# Substitutions in a minibinder against a DUF721 domain-containing protein

The binder covers one face of a helix in the DUF721 domain-containing protein from Alcaligenaceae, along with the edge of a nearby strand. Aliphatic side chains run along this surface, with arginines and other polar residues among them.

Target sequence: MKSHRNYRQPPTFHTAIEWLEQEQATGEVLQRARTILKLQPLLVSVLGTELTKQCLIINYTGGTLRLAVANNACAAKIKQLAPSMMRHLNKHGLALQNVELKVIRSTT

Starting binder, 77 residues: SEAEELEPQLDEVTELTDEAAQLDPPGKRQIYDLFGEIADAMMRRLRRAGAPESTRRRLRRRADRVLERMERIIAAN

This is the structural model for those sequences.
Amino acid sequence: MKSHRNYRQPPTFHTAIEWLEQEQATGEVLQRARTILKLQPLLVSVLGTELTKQCLIINYTGGTLRLAVANNACAAKIKQLAPSMMRHLNKHGLALQNVELKVIRSTT
Amino acid sequence: SEAEELEPQLDEVTELTDEAAQLDPPGKRQIYDLFGEIADAMMRRLRRAGAPESTRRRLRRRADRVLERMERIIAAN
């Protein structure tokens, strides 16, 4: 019985660029930038400036918004606000169905 | 050609830079990092495609100007 060799770590920004150079065009990185530009102000309006500083938008695909968050306390607050966040973003034209949070540690 | 595909993408990056000025500091830094990734990926693709040196220098210059503008946006708060 084989182990879970399909387990994958979430990509970092450097790992993401290496991944893109294998098969993907720069257009996908541009689409992420457009997504951040659209979503960041909306997140600030719901989460406030301080909480938004503790997260980064990883991507938005298939109705799922993925956020990297600095710690479990921030994740808990964002999870509590998720219904309001989804309502607000969808009012502005998104079709958001789910929010996924990934806690990452800062080493510095 | 690769250059013909990449020029419109640099045009879009330039336009997005003006919009990025409205972001808070973490958002500005995230956009700056993504633009750096785009620039590096563009240069690697141009080299692999055998693009002329003059073409690579020109597109690199355009990318550098965007990154310098983002640095000023980040510094201006």

Each change in binding described here is a computed prediction, as is each structure, and none has been checked by measurement.

The binder's first helix lies along target Leu30, Arg34 and Leu37. A loop then passes target Gln40 and Lys53, and the second helix runs back over target Ile36, Ala33 and Val29. Each mutant carries one substitution and is compared with the template, the best design so far, which is initially the starting binder.

## Leu23 to Glu

Leu23, in the binder's loop, rests against target Leu37, Gln40 and Pro41. Replacing it with glutamate is predicted to weaken binding. The mutant cannot be placed reliably on the target, so its contacts are unknown, but a carboxylate is probably a poor partner for the nonpolar leucine and proline.

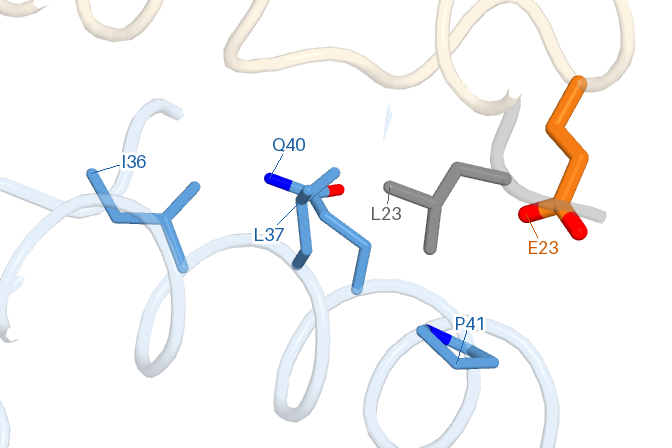
Leu23 to Glu beside target Ile36, Leu37, Gln40 and Pro41, with the old side chain in gray, the new one in orange and target residues in blue. Each close-up shows one of several predicted models, with close polar atoms joined by dashes; some don't hold up in repeat predictions, and the text doesn't count them.

## Met42 to Gln

Met42, on the binder's second helix, only grazes target Thr26. With glutamine here, predicted affinity is about the same, and the template is kept. Gln42 lies against Thr26 and hydrogen-bonds to it, and binder Ile38 also reaches that threonine. However, binder Glu37 comes close to target Glu21, and their repulsion may offset the added contacts.

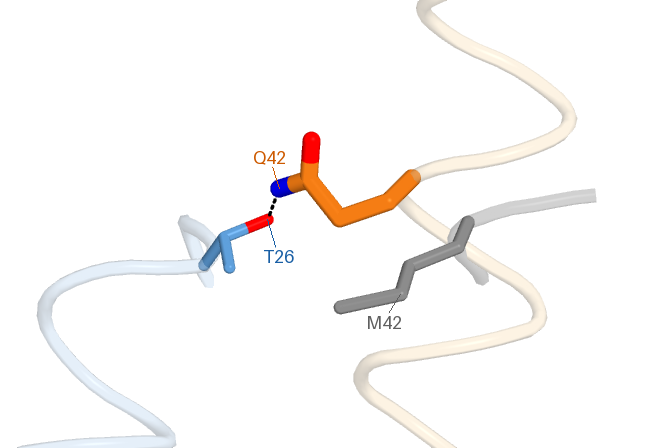
Met42 to Gln, shown with target Thr26.

## Gln30 to Phe

Gln30, on the binder's second helix, contacts target Ile36 and Leu56 and hydrogen-bonds to the backbone of target Ile57. Phenylalanine is disfavored by the calculation, which gives no dependable arrangement for the complex. The ring cannot make the amide's hydrogen bond and may be too bulky for the space beside the strand.

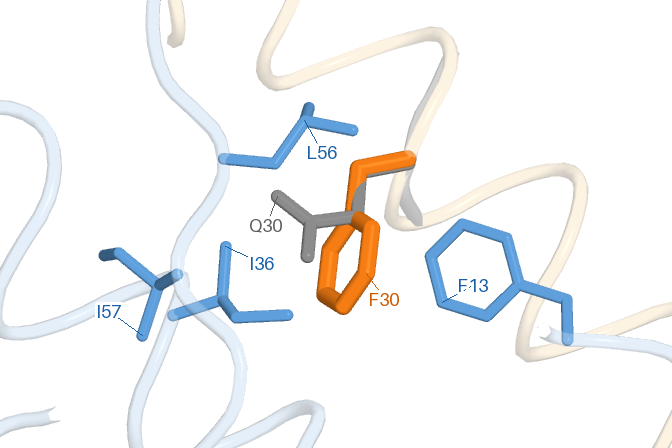
Gln30 to Phe, overlaid on the template's pose near target Phe13, Ile36, Leu56 and Ile57.

## Glu19 to Ile

Glu19, on the binder's first helix, leans on target Leu37. Isoleucine in its place brings a predicted loss and leaves the binding pose uncertain. Although a hydrophobic residue might seem a natural match for leucine, a beta-branched one may fit less well than glutamate, which can offer its methylenes while keeping its charge in water.

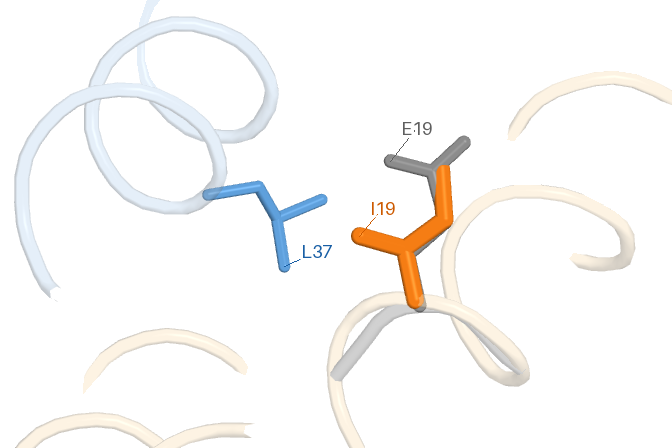
Glu19 to Ile, superimposed on the template's pose beside target Leu37.

## Leu16 to Asn

Leu16, also on the binder's first helix, sits against target Arg34 and Leu37. Predicted affinity falls when it becomes asparagine, and no trustworthy pose emerges. A short polar amide probably cannot cover the target leucine and the aliphatic stem of the arginine as the original side chain does.

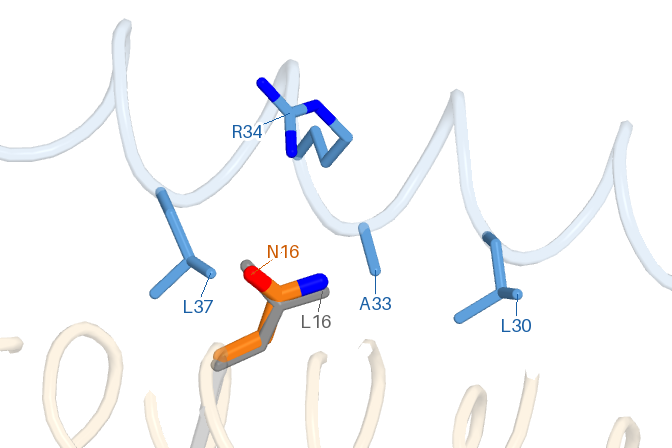
Leu16 to Asn, laid onto the template's pose with target Leu30, Ala33, Arg34 and Leu37.

## Val13 to Met

Val13 contacts target Leu30 from the binder's first helix. Methionine makes little difference to predicted binding and is not carried forward. The binder shifts, leaving Met13 only brushing Leu30 while binder Ile38 meets target Thr26. The longer side chain seems to be accommodated by trading one contact for another.

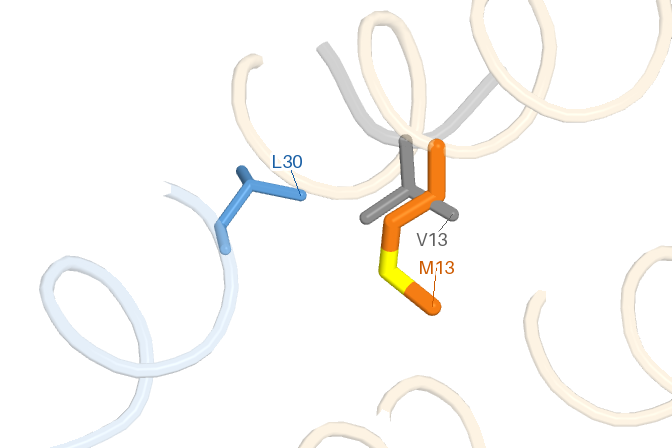
Val13 to Met next to target Leu30.

## Leu23 to Lys

This mutant puts lysine in place of binder Leu23, the loop residue against target Leu37, Gln40 and Pro41. The result is a predicted loss, without a well-defined complex. Since both charges are disfavored, the likely cause is the removal of leucine's nonpolar surface, whatever the sign of the replacement.

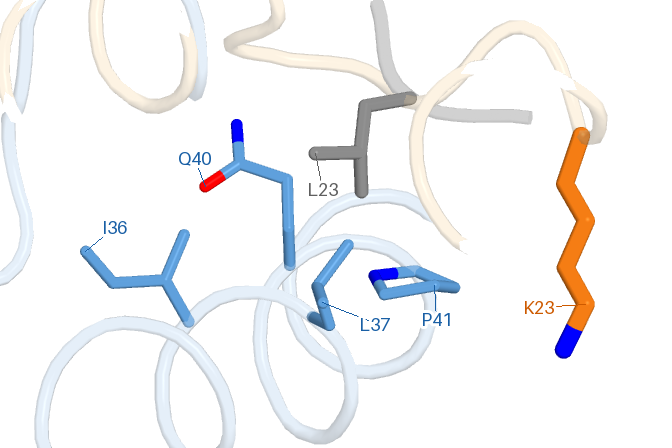
Leu23 to Lys, overlaid on the template's pose by target Ile36, Leu37, Gln40 and Pro41.

## Leu23 to Asn

Asparagine is uncharged and closer in shape to binder Leu23, whose target partners are Leu37, Gln40 and Pro41. This substitution is also predicted to weaken binding, and the binder's placement is again in doubt. Together, the three replacements suggest that the site needs hydrophobic character and that neutrality alone is insufficient.

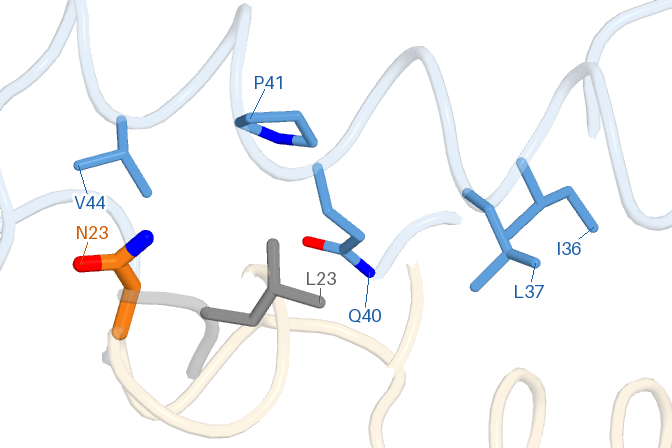
Leu23 to Asn among target Ile36, Leu37, Gln40, Pro41 and Val44.

## Asp40 to Tyr

Asp40, on the binder's second helix, has no persistent contact with the target. The calculation is indifferent to tyrosine here, so aspartate stays. Tyr40 lies along target residues Tyr7 through Pro11, and binder Asp33, Glu37 and Ala39 meet target Phe13, Pro11 and Tyr7, respectively. This N-terminal stretch may be flexible, which could explain why the extra contact brings no predicted benefit.

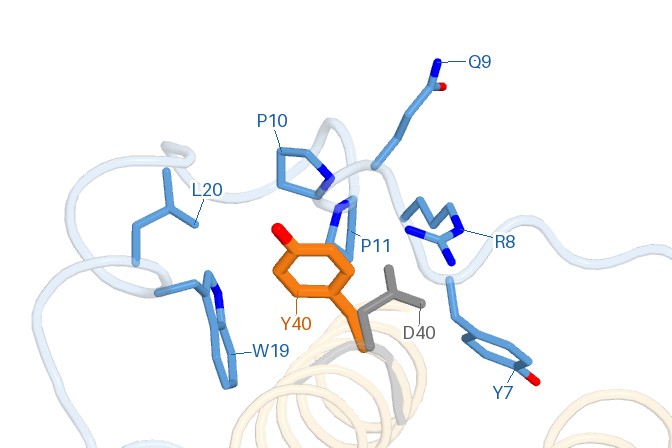
Asp40 to Tyr near target Tyr7 through Pro11, with the template binder laid onto the new pose.

## Ala20 to Leu

Ala20, on the binder's first helix, makes only glancing contact with target Leu37. Enlarging it to leucine lowers predicted affinity. The modelled complex is too uncertain to show the new contacts, but there may be little room for a larger side chain so near the binder's loop.

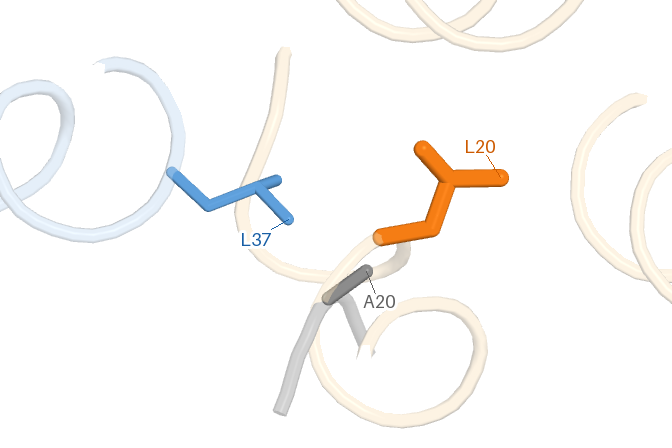
Ala20 to Leu beside target Leu37.

## Pro25 to Glu

Pro25 sits in the binder's loop without a steady partner on the target. Glutamate gives a predicted gain, and this mutant becomes the template. Glu25 has no steady partner either, although neighboring binder Asp24 now settles against target Gln40. The effect is probably indirect: removing the proline ring may let the loop adjust to the target.

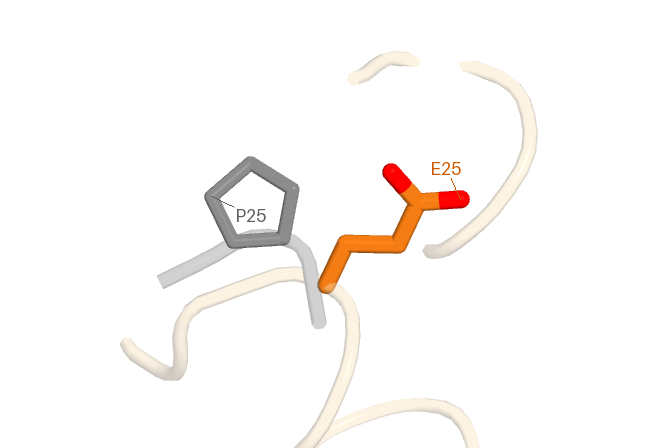
Pro25 to Glu, with no target residue close enough to be drawn.

## Glu12 to Val

In the template, Glu12 on the binder's first helix touches target Leu30 and forms a salt bridge with target Arg34. Valine is disfavored by the calculation. It keeps the Leu30 contact but cannot pair with the arginine, and binder Gln9 loses its own contact with Leu30. The missing salt bridge is the simplest explanation.

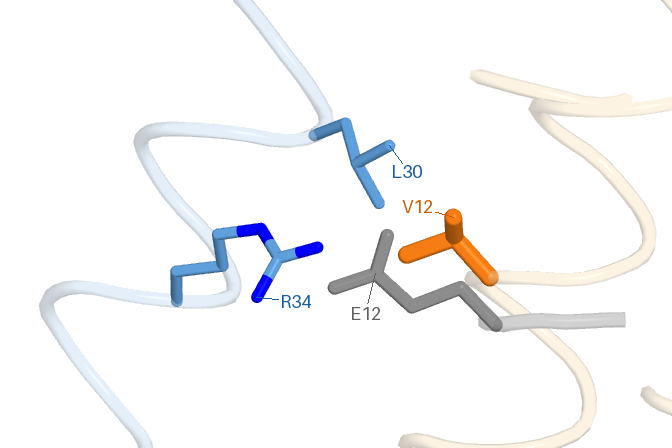
Glu12 to Val with target Leu30 and Arg34.

## Gln9 to Glu

Gln9, on the binder's first helix, hydrogen-bonds to target Thr26 and rests on target Leu30. Predicted affinity holds roughly level with glutamate, and the template is unchanged. Glu9 retains the Leu30 contact without the hydrogen bond, suggesting that this bond contributes little or that negative charge near the target's basic residues compensates.

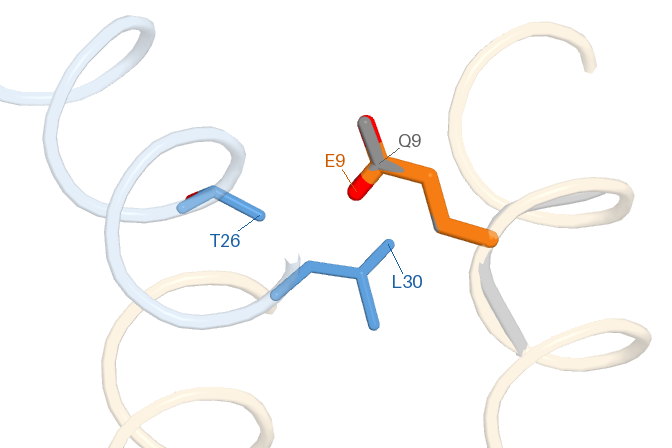
Gln9 to Glu by target Thr26 and Leu30, with the template binder overlaid on the new pose.

## Ile38 to Thr

Ile38, on the binder's second helix, covers target Val29 and Leu30. Threonine, which is also beta-branched, produces a predicted loss. Thr38 keeps only Leu30, while binder Glu12 leaves that leucine and binder Arg45 loses a hydrogen bond to target Thr26. Binder Val13 and Leu16 gain contacts with target Leu30 and Arg34, respectively, but these apparently cannot make up for a smaller, more polar residue on this patch.

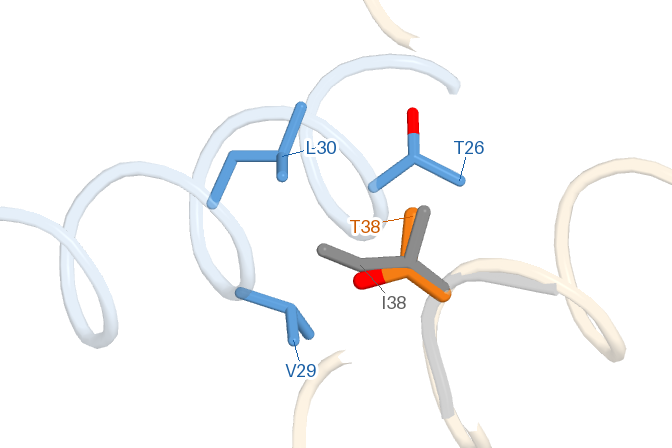
Ile38 to Thr near target Thr26, Val29 and Leu30, with the template binder laid onto the new pose.

## Glu12 to Lys

Lysine reverses the charge of binder Glu12, which touches target Leu30 and pairs with target Arg34. Predicted affinity falls. Lys12 still reaches Leu30 but puts a positive charge near the arginine. Binder Leu16 gains contact with that arginine, and binder Gln9 loses target Leu30. Taken with the valine mutant, this points to a preference for an acidic residue.

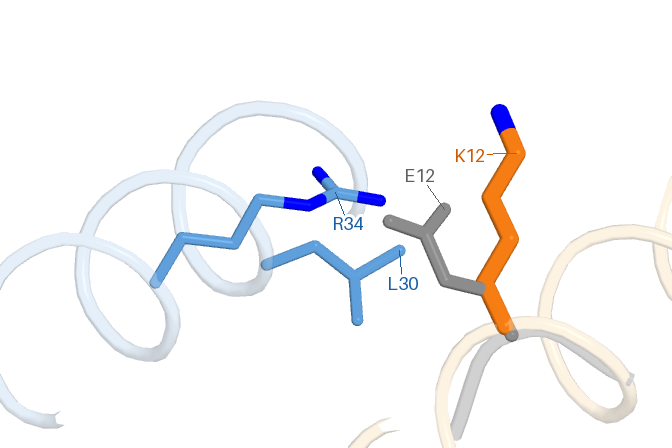
Glu12 to Lys by target Leu30 and Arg34, with the template binder superimposed on the new pose.

## Ala20 to Met

Methionine places a long, flexible side chain at binder Ala20, which just brushes target Leu37. The predicted loss is large. Met20 still hardly engages Leu37, while binder Val13 and Glu37 gain contacts with target Leu30 and Ile17, respectively, and binder Gln30 hydrogen-bonds to target Gln40. These contacts do not explain the loss, though the leucine and methionine results both suggest that the position should stay small.

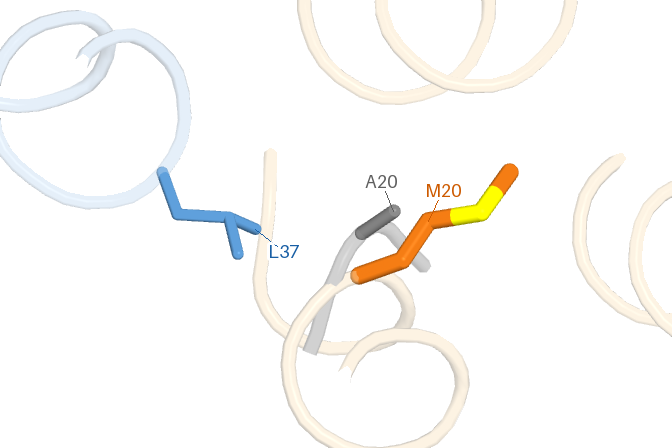
Ala20 to Met next to target Leu37.

## Ile38 to Phe

Here an aromatic ring replaces binder Ile38 over target Val29 and Leu30. The substitution is predicted to strengthen binding and joins Glu25 in the template. The pose shifts, and Phe38 lies on target Thr26 and Leu30. Binder Leu6, Val13 and Gln30 gain contacts with target Thr26, Leu30 and Phe13, respectively, while binder Glu12 leaves Leu30. Threonine and phenylalanine both give up Val29, so their opposite outcomes more likely reflect size and hydrophobicity.

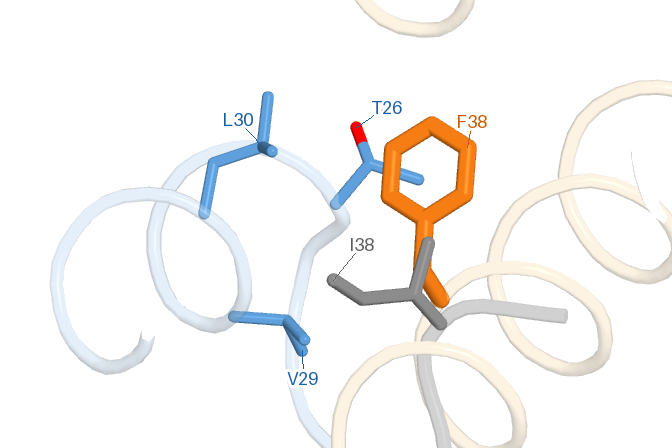
Ile38 to Phe with target Thr26, Val29 and Leu30.

## Gly27 to Asn

Gly27, at the start of the binder's second helix, lightly touches target Ile36 and Gln40. Asparagine is disfavored by the calculation, even though it contacts Ile36 and Ile57 and hydrogen-bonds to the backbone of Cys55 and Ile57 on the target. The binder moves, and its Asp24 gains a backbone hydrogen bond to target Gln40 and contact with target Lys53. Meanwhile, binder Leu23, Pro26 and Gln30 lose target Pro41, Lys53 and Phe13, respectively. Making room for the side chain may cost more than the new bonds return.

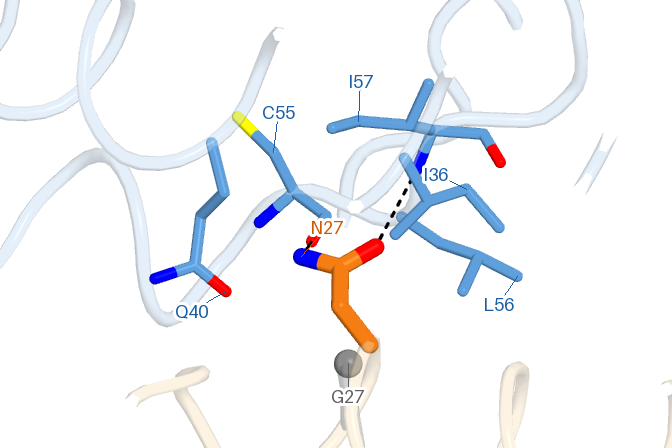
Gly27 to Asn near target Ile36, Gln40 and Cys55 through Ile57, with the template binder laid onto the new pose.

## Asp24 to Ile

In the template, binder loop residue Asp24 only skims target Gln40 and Val44. Predicted affinity rises with isoleucine, and the substitution is kept. In a shifted pose, Ile24 nestles against target Gln40 and Thr52, and its backbone hydrogen-bonds to Gln40. Binder Pro26 gains target Leu56, while binder Leu23 loses target Pro41 and binder Gln30 loses target Phe13 and a hydrogen bond to Gln40. A nonpolar side chain probably settles onto this surface more readily than a carboxylate, which is costly to strip of water.

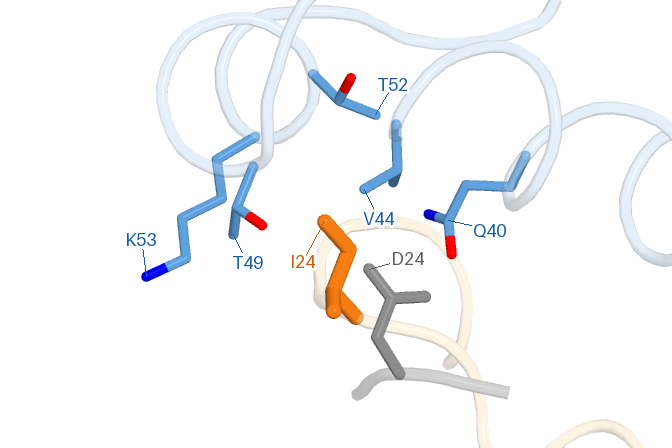
Asp24 to Ile among target Gln40, Val44, Thr49, Thr52 and Lys53.

## The final design and what the target favors

The best design combines Pro25 to Glu, Ile38 to Phe and Asp24 to Ile. It shows a large predicted gain over the start, and its interface is modelled with confidence.

Final binder: SEAEELEPQLDEVTELTDEAAQLIEPGKRQIYDLFGEFADAMMRRLRRAGAPESTRRRLRRRADRVLERMERIIAAN

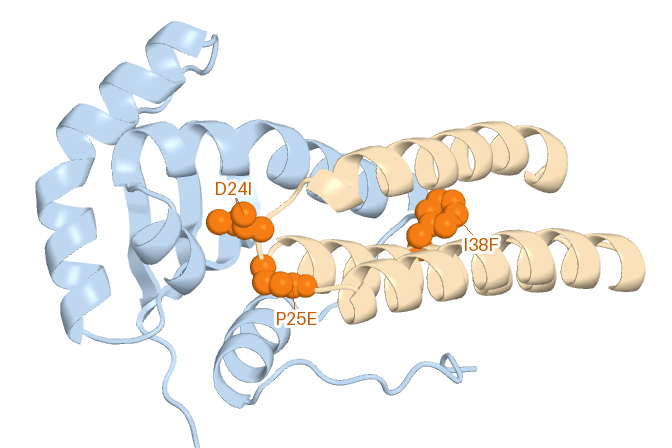
The whole final complex, with the target in pale blue, the binder in pale orange and the side chains that differ from the start as orange spheres.

The predictions favor hydrophobic cover along the target helix. Binder Phe38 and Val13 cover target Leu30, binder Leu34 and Ile31 span target Val29 to Ile36, and binder Leu16, Leu23 and Glu19 gather around target Leu37. A large nonpolar side chain is preferred at binder position 38, leucine over the polar replacements at 16 and 23, and glutamate over isoleucine at 19. The roles of Ile31 and Leu34 rest on modelled contacts alone.

Among polar contacts, the predictions support an acid at binder position 12 facing target Arg34 and glutamine at 30 facing the backbone of target Ile57. The final model also pairs binder Glu37 with target Arg32 and binder Arg45 with target Thr26, though neither position is varied. In the binder's loop, isoleucine is favored at 24 and glutamate over proline at 25.

The changes to avoid, by these predictions, are polar residues at binder positions 16, 23 and 38, loss of the acid at 12, phenylalanine at 30, and added bulk at Ala20 or Gly27. Extra contacts are not enough by themselves, as Tyr40 and Asn27 show. The calculation favors close nonpolar packing on the target helix, with charges matched along its edge.